# Reading an antibody interface on an ArsR-type protein

A phenylalanine projects from a helix of our target, an HTH arsR-type domain-containing protein, and in the starting model an antibody's light-chain CDR-L1 loop gathered around its ring. Let us explore the surrounding interface.

Here is the target: MSPDEEDDLQHISEIDKLIHEPARLAIMAQLYVVRSADFLFLLPQTGLTTGNLSRHISKLEKAGYVDVEKEFVGKKPHTILQLTEEGRTVFREYIENMKHIMDELSSSTS

And here is the starting antibody Fv: VH: QVQLVQSGAEVKKPGASVKVSCKASGYTFTEASIHWVRQAPGQGLEWMGYIYPGNGDTKYAQNFQDRVTMTRDTSISTAYMELSRLRSDDTAVYYCARLEIDYYTREISEYWGQGTTVTVSS VL: DIVMSQSPSSLSASVGDRVTITCKSSQSLYVDYIEKNDLAWYQQKPGKSPKLLIYWASTLESGVPDRFSGSGSGTDFTLTISSLQPEDFATYYCQQDFDSYTFGQGTKLEIK

In silico complex, binder last:
Amino acid sequence: MSPDEEDDLQHISEIDKLIHEPARLAIMAQLYVVRSADFLFLLPQTGLTTGNLSRHISKLEKAGYVDVEKEFVGKKPHTILQLTEEGRTVFREYIENMKHIMDELSSSTS
Amino acid sequence: QVQLVQSGAEVKKPGASVKVSCKASGYTFTEASIHWVRQAPGQGLEWMGYIYPGNGDTKYAQNFQDRVTMTRDTSISTAYMELSRLRSDDTAVYYCARLEIDYYTREISEYWGQGTTVTVSS
Amino acid sequence: DIVMSQSPSSLSASVGDRVTITCKSSQSLYVDYIEKNDLAWYQQKPGKSPKLLIYWASTLESGVPDRFSGSGSGTDFTLTISSLQPEDFATYYCQQDFDSYTFGQGTKLEIK
């Protein structure tokens, strides 16, 4: 196996499967771009149902990628989410891994 | 202010398809999901699915998954629901609805179209 | 999809009565991150679109009279009308927005 083929296989096998899921990728991308986001604001931004968003946030929180601060103004929830330092780092690595895969595929076809 | 105006009544034969339109105004069409809900004569409300017009993503109710298609045309702020392989028990009023939390007030705001009667008869 | 079951299917009552309608979901509707149950109650009169009364199980929609109240958590929910008015005779639906947005089968409230 050539070094280039081994590198391509290495990057594919190293894809973070927690991030490499359409809903969680969207959540991580939104949080990467903004400093923090309200849970209720993420619903229209992602187009997810409340239960679906909740399940995905729970997986990201348990992995240590997302931090959650539950707040209320009166009886109305103002739950704030943001990437942890680890979450930001692993997302940056995910982006670089995907970039390498795309570049390798483009180079092999030209 | 917010308005959802639906296309007119349709009469169809079993086996045909129907496409109902829902024109939105008074808000940014791409920022809120449009739901489709039907009601057969004398029966309850039945959720069919939604579309998020911003990216075209859909979620369909399980019992409609193989027959329903929801689309939108953002240039005219219009959502569509197409139901194929019609049966007589698809006779119903079909509603489009917008259900959205207002981020500033944190209240649910809801708007319903006027309903579109679809009659399926041989 | 989450199944919603209402009870009773129909109910006869008089103006001034207190009525209770129940709704059960096939799975919990509790959303931990906002500490709310994603359960709504709708009113529908013949020939009209549904009207939202209550969301998050117990939060009254703006403009809804306070004789309407919602309670419950998890899988068991209740709509209560404390003193019926003539305009309250309608069909009532519970609905979950947790996943798939399904409705209960409805409860028809009729004048006695």

Every structure and outcome that follows was predicted by computation, and none was checked in the laboratory. Numbering runs sequentially along each chain, without an antibody scheme. In each round, a script mutated the best design so far, which we will call the incumbent.

## Around the target's Gly47–Thr49 loop

The short version for our first round, heavy-chain Asp57Ile: likely worse binding. The aspartate, in CDR-H2, had no stable partner, whereas isoleucine rested against target Thr46 and Gly47. Added packing does not explain a loss, and the starting design remained the incumbent.

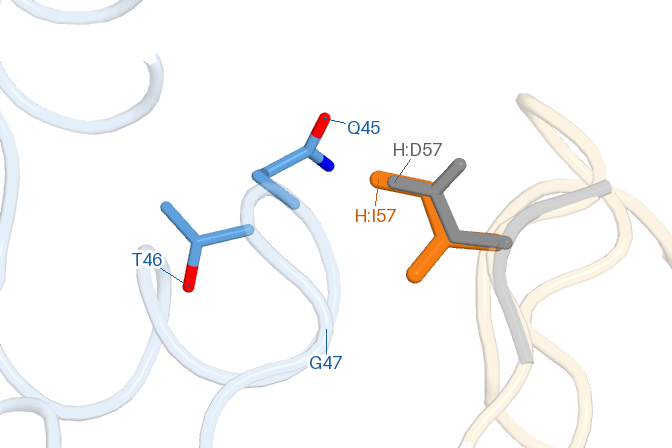
Heavy-chain Asp57Ile beside target Gln45, Thr46 and Gly47, with the old binder laid onto the new pose, the old side chain gray, the new one orange and target residues blue. These views use one predicted model apiece and draw its polar contacts as dashes; only those that persist from model to model count as bonds in the text.

With heavy-chain Tyr50Ala and light-chain Trp56Tyr together, predicted binding strength was far lower than the incumbent's. Heavy-chain Tyr50 had hydrogen-bonded to the backbone of target Gly47 and leaned on Thr49, while the CDR-L2 tryptophan had covered target Leu40 and Pro77. The variant could not be placed reliably. Shrinking both aromatic residues may have removed too much surface, but we cannot divide the blame.

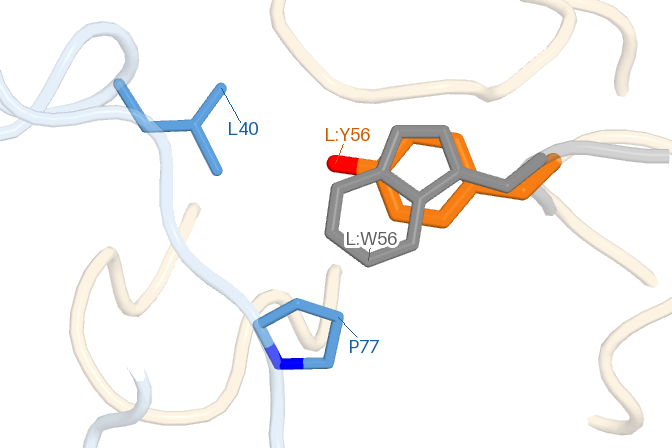
Light-chain Trp56Tyr with target Leu40 and Pro77.

The modelled effect of light-chain Asp97Gly on binding was favorable. This CDR-L3 aspartate had only grazed target Thr50, and glycine stayed just as marginal beside target Thr49 and Thr50. The contacts tell us little, though shedding a charge with no partner on the target may have lowered the cost of displacing water. This variant became the incumbent.

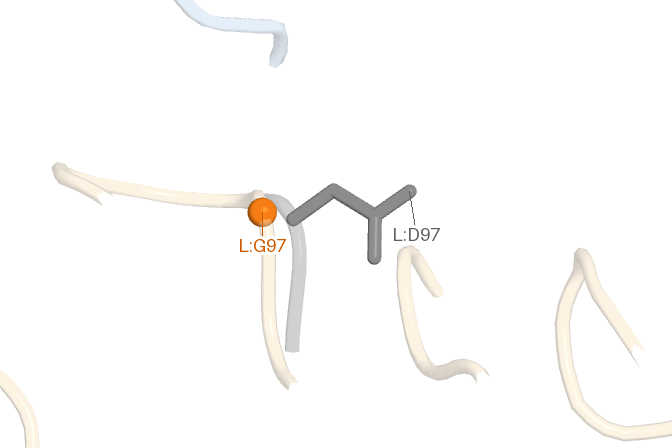
Light-chain Asp97Gly, with no target residue near enough to be drawn.

## The surface beside target Phe39

The short version for light-chain Val31Asp with Tyr33Phe: likely much worse binding. In CDR-L1, the valine had sat against our opening phenylalanine, target Phe39, and against Thr50. The tyrosine had stretched across target Phe39, Ser54, Ile57, Ser58, Val68 and Thr79, hydrogen-bonding to Glu61, Thr79 and the Ser58 backbone. No trustworthy pose emerged for the variant. A carboxylate beside a nonpolar ring is a plausible problem, although the tyrosine's hydroxyl disappeared in the same round.

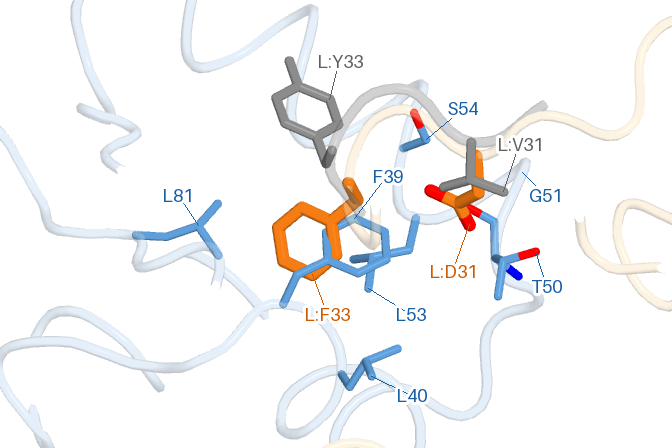
Light-chain Val31Asp and Tyr33Phe, laid onto the earlier design's pose near target Phe39, Leu40, Thr50 and Ser54.

Computed binding strength for light-chain Val31Phe with Phe98Thr fell far below the incumbent's. The new ring at position 31 met target Thr50, Gly51 and Ser54 but missed Phe39, which valine had reached. In CDR-L3, threonine preserved the backbone hydrogen bonds to target Thr49 and Gly51 but lost the packing against Gly51. Either loss of fit could have mattered, and the incumbent stayed.

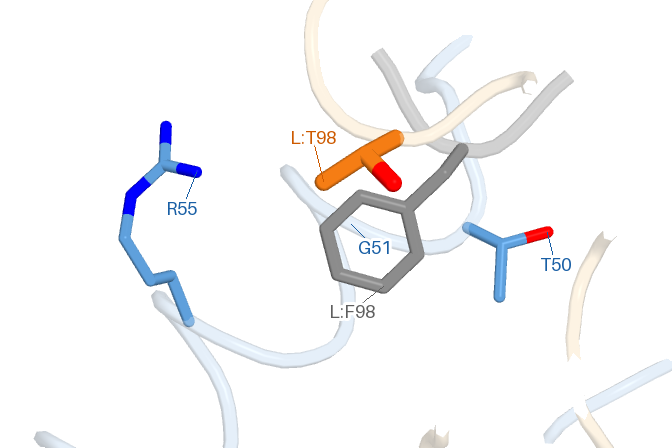
Light-chain Phe98Thr with target Thr50, Gly51 and Arg55.

## The target's strands and the neighboring helix

The predicted effect of heavy-chain Tyr104Arg with light-chain Gly97Met was favorable. The CDR-H3 tyrosine had brushed target Val73 and His78, and arginine brushed only His78. Methionine, like glycine, scarcely reached target Thr50. Elsewhere, heavy-chain Tyr50 and Tyr52 gained packing around the target's Gly47 loop, while heavy-chain Tyr50 lost its hydrogen bond there and heavy-chain Arg106 lost its salt bridge to target Asp38. These mixed shifts offer no clear cause. Both mutations were carried forward.

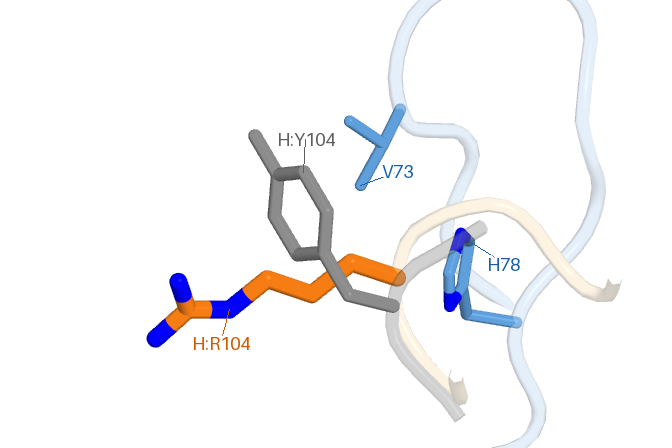
Heavy-chain Tyr104Arg with target Val73 and His78.

The short version for heavy-chain Asp57Ile with light-chain Tyr33Lys: likely better binding. Isoleucine settled against target Gly47, where aspartate had made no lasting contact. Lysine, whose charge sits on a long hydrocarbon stem, retained most of the tyrosine's packing and the backbone hydrogen bond to target Thr79. It also bonded to target Ser58, though the link to Glu61 went.

Meanwhile, heavy-chain Asn55 replaced Tyr52 in bonding to the target's Pro44 backbone, heavy-chain Lys59 met target Thr49, and light-chain Asp99 lost a salt bridge to target Arg55. Since the isoleucine alone had fared worse, it is tempting to credit the lysine, but the background had changed too. The pair entered the incumbent together.

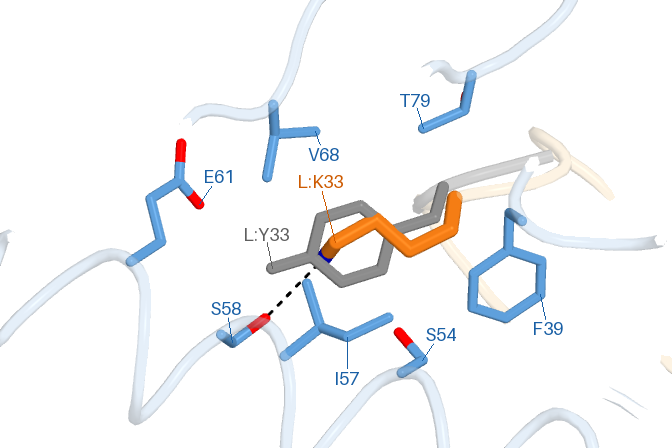
Light-chain Tyr33Lys among target Phe39, Ser54, Ile57, Ser58, Glu61, Val68 and Thr79.

For heavy-chain Arg106Gln with light-chain Lys33Phe, predicted binding strength seemed level with the incumbent's. Glutamine kept the arginine's contact with target His78 and its hydrogen bond to the Pro77 backbone, trading Lys76 for Leu40. Phenylalanine covered much the same patch as lysine, losing the bond to target Ser58 and adding a backbone bond to Lys70. Neither positive charge appeared essential in this combination, but we kept the incumbent.

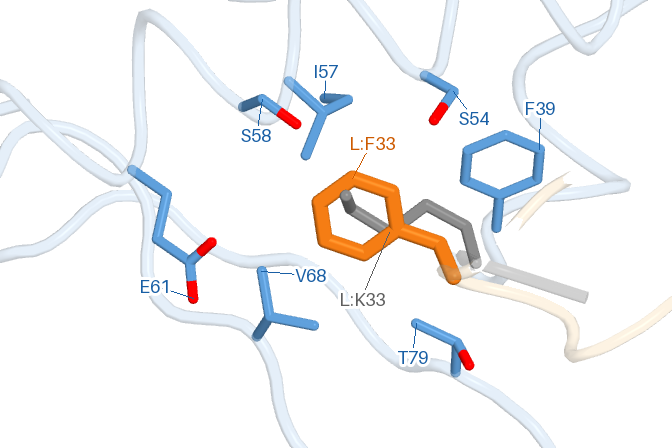
Light-chain Lys33Phe with target Phe39, Ile57, Ser58, Val68 and Thr79.

## CDR-L1 along target Thr50 and Ser54

The computed effect of light-chain Asp32Pro on binding was severely detrimental. In the incumbent, this aspartate hydrogen-bonded to target Ser54; with proline, the complex had no dependable arrangement. Proline lacks both a polar side chain and a backbone amide hydrogen, and it restricts backbone geometry, so it may have distorted the loop as well as removing the bond.

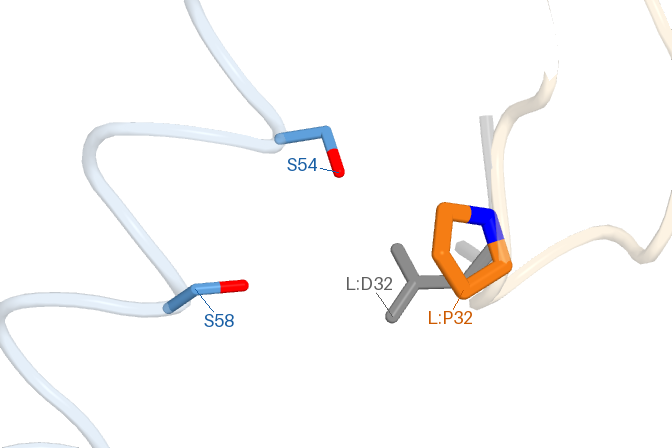
Light-chain Asp32Pro, laid onto the earlier design's pose beside target Ser54 and Ser58.

The short version for light-chain Lys33Asp: likely no real change in binding. The shorter side chain gave up target Ile57, Ser58 and Val68, yet held on to Phe39, Ser54 and Thr79, including the backbone bond to Thr79. It also took over hydrogen bonding to target Ser54 from light-chain Asp32, which formed a salt bridge with target Lys70. That exchange may have cushioned the charge reversal. Lysine stayed in the incumbent.

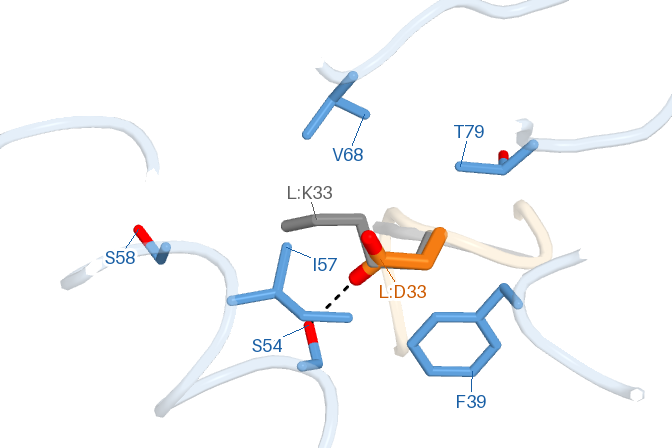
Light-chain Lys33Asp with target Phe39, Ser54, Ile57, Ser58, Val68 and Thr79.

Expected binding strength for light-chain Asp32Thr with Trp56Tyr was far lower than the incumbent's. The aspartate had bonded to target Ser54 and the tryptophan had lain against target Leu40, but their replacements could not be positioned with confidence. Notice that both variants carrying Trp56Tyr had now fared badly. That suggests the larger ring suited the leucine, although neither round isolated it.

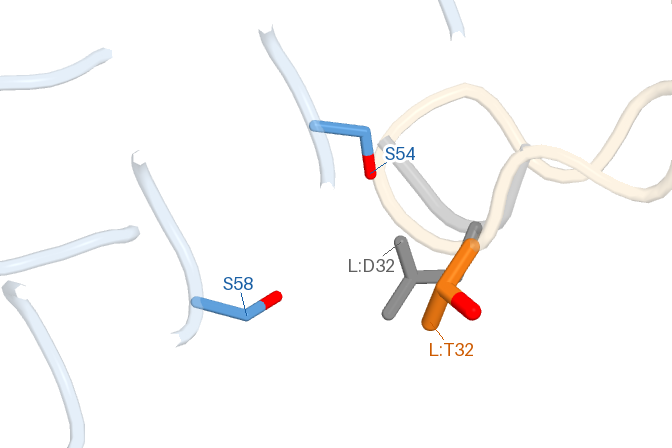
Light-chain Asp32Thr, laid onto the earlier design's pose near target Ser54 and Ser58.

The modelled effect of heavy-chain Tyr52Phe with light-chain Lys33Ile was detrimental. Without its hydroxyl, the CDR-H2 ring kept target Pro44 but lost Gly47. Isoleucine matched the lysine's packing partners, dropping the hydrogen bond to target Ser58 and adding a backbone bond to Lys70. Nearby, light-chain Val31 came off target Phe39, and light-chain Ile34 came off target Leu40. Perhaps the branched side chain unsettled its neighbors, though the heavy-chain mutation could also be responsible.

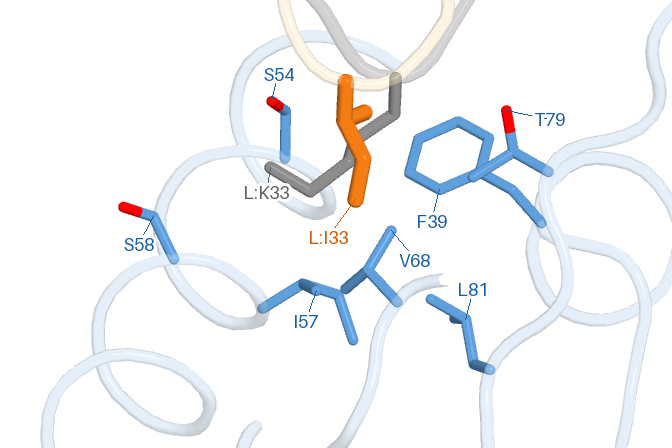
Light-chain Lys33Ile with target Phe39, Ser54, Ile57, Val68, Thr79 and Leu81.

The short version for light-chain Asp38Lys: likely far worse binding. This CDR-L1 aspartate had hydrogen-bonded to target Thr50, and the lysine variant yielded no convincing pose. A short carboxylate can accept a hydrogen bond from threonine, whereas lysine is longer, oppositely charged and a donor. Any of those differences could account for the loss.

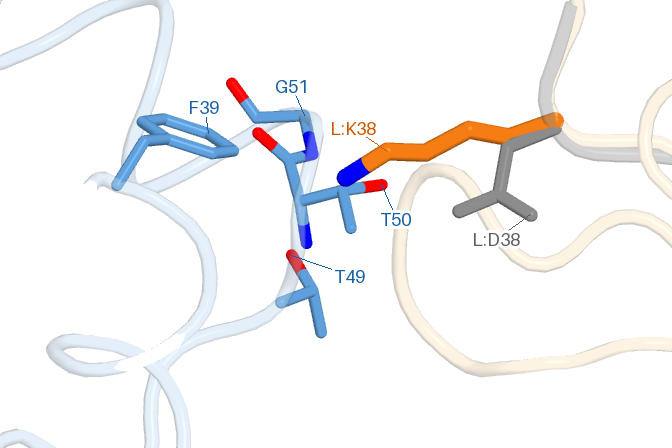
Light-chain Asp38Lys, laid onto the earlier design's pose by target Phe39, Thr49, Thr50 and Gly51.

## From target Thr49 along the helix

With heavy-chain Tyr50Ser and light-chain Phe98Leu, predicted binding strength was about level with the incumbent's. Serine held neither of the tyrosine's contacts with target Gly47 and Thr49, and neighboring CDR-H2 residues loosened as well. Leucine reproduced the phenylalanine's backbone bonds and its packing against target Gly51, the contact threonine had lacked. Neither ring seemed indispensable here, and neither mutation was adopted.

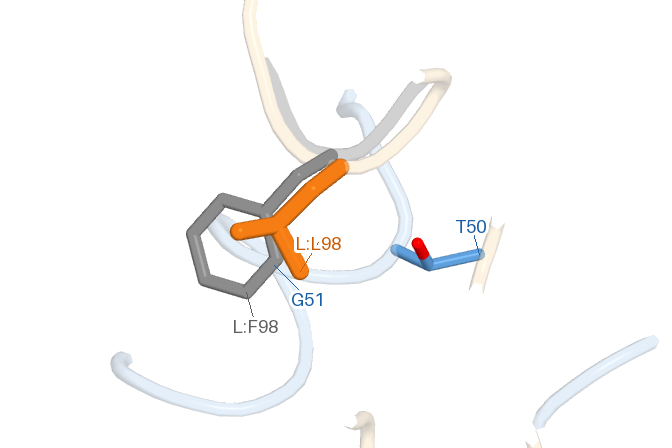
Light-chain Phe98Leu with target Thr50 and Gly51.

The computed effect of light-chain Tyr101Phe on binding was neutral. In this background, either CDR-L3 ring merely skimmed target Thr49, so the hydroxyl probably contributed little. The incumbent kept its tyrosine.

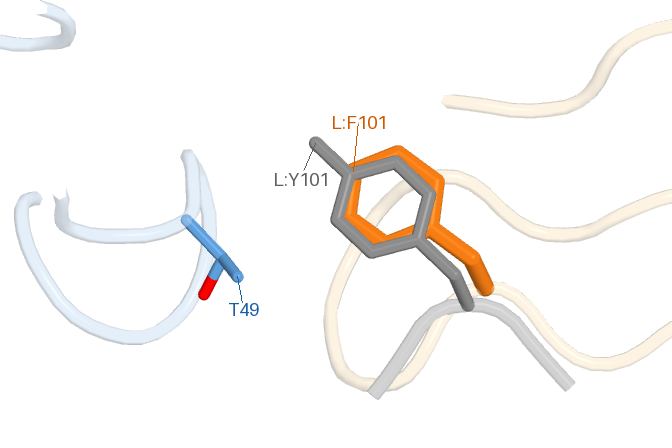
Light-chain Tyr101Phe beside target Thr49.

The short version for light-chain Asp32Glu with Lys33Tyr: likely about the same binding. The longer glutamate retained the negative charge but lost the hydrogen bond to target Ser54, which it only grazed. Tyrosine covered the lysine's patch and restored bonds to target Glu61 and the Ser58 backbone. The changes may have offset each other, or each may have mattered little. The incumbent stood.

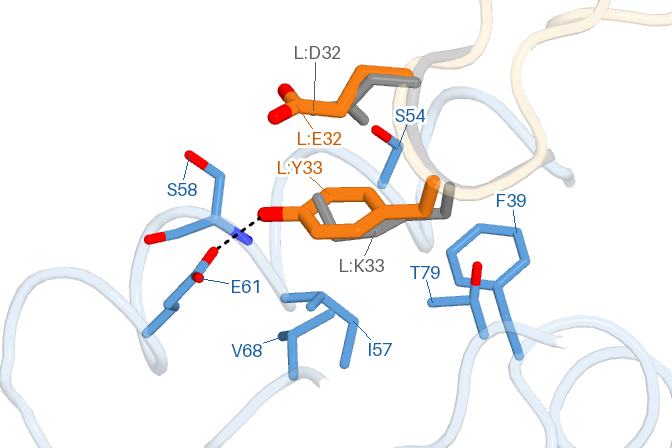
Light-chain Asp32Glu and Lys33Tyr with target Phe39, Ser54, Ser58, Glu61 and Thr79.

## The interface as a whole

The best design overall came from the seventh round and was predicted to bind far better than the start. It carried heavy-chain Asp57Ile and Tyr104Arg, with light-chain Tyr33Lys and Asp97Met.

Here is its sequence: VH: QVQLVQSGAEVKKPGASVKVSCKASGYTFTEASIHWVRQAPGQGLEWMGYIYPGNGITKYAQNFQDRVTMTRDTSISTAYMELSRLRSDDTAVYYCARLEIDYRTREISEYWGQGTTVTVSS VL: DIVMSQSPSSLSASVGDRVTITCKSSQSLYVDKIEKNDLAWYQQKPGKSPKLLIYWASTLESGVPDRFSGSGSGTDFTLTISSLQPEDFATYYCQQMFDSYTFGQGTKLEIK

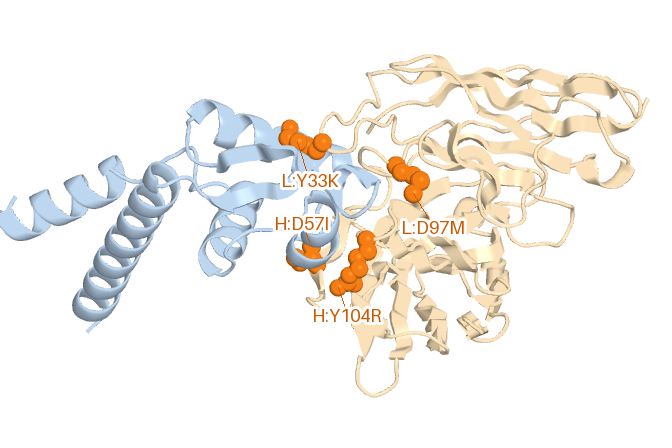
The whole final complex, with the target pale blue, the binder pale orange and the side chains that differ from the start as orange spheres.

So what did this target want? The predictions favored nonpolar cover for target Phe39 and Leu40, supplied by light-chain Val31, Ile34 and Trp56. Beside that patch, they favored light-chain Asp38 facing target Thr50, and an acidic residue at light-chain position 32. Light-chain position 33 accepted lysine, aspartate or, alongside other mutations, an aromatic ring, with its backbone bonded to target Thr79 in every reliable pose. At light-chain position 98, phenylalanine or leucine covered target Gly51, while light-chain position 97 appeared to do better uncharged.

The heavy chain completed the modelled interface, with CDR-H2 along target Pro44 to Thr49 and CDR-H3 against target Leu40, Phe41 and Lys76 to His78. Both loops combined packing with hydrogen bonds involving the backbone, and heavy-chain positions 50 and 106 showed some latitude.

The predictions argued most directly against proline at light-chain position 32 and lysine at light-chain position 38. On the less certain evidence of paired mutations, they also favored keeping heavy-chain Tyr52 and, in the light chain, avoiding charge or bulk at 31, threonine at 32 or 98, isoleucine at 33 and a smaller ring at 56.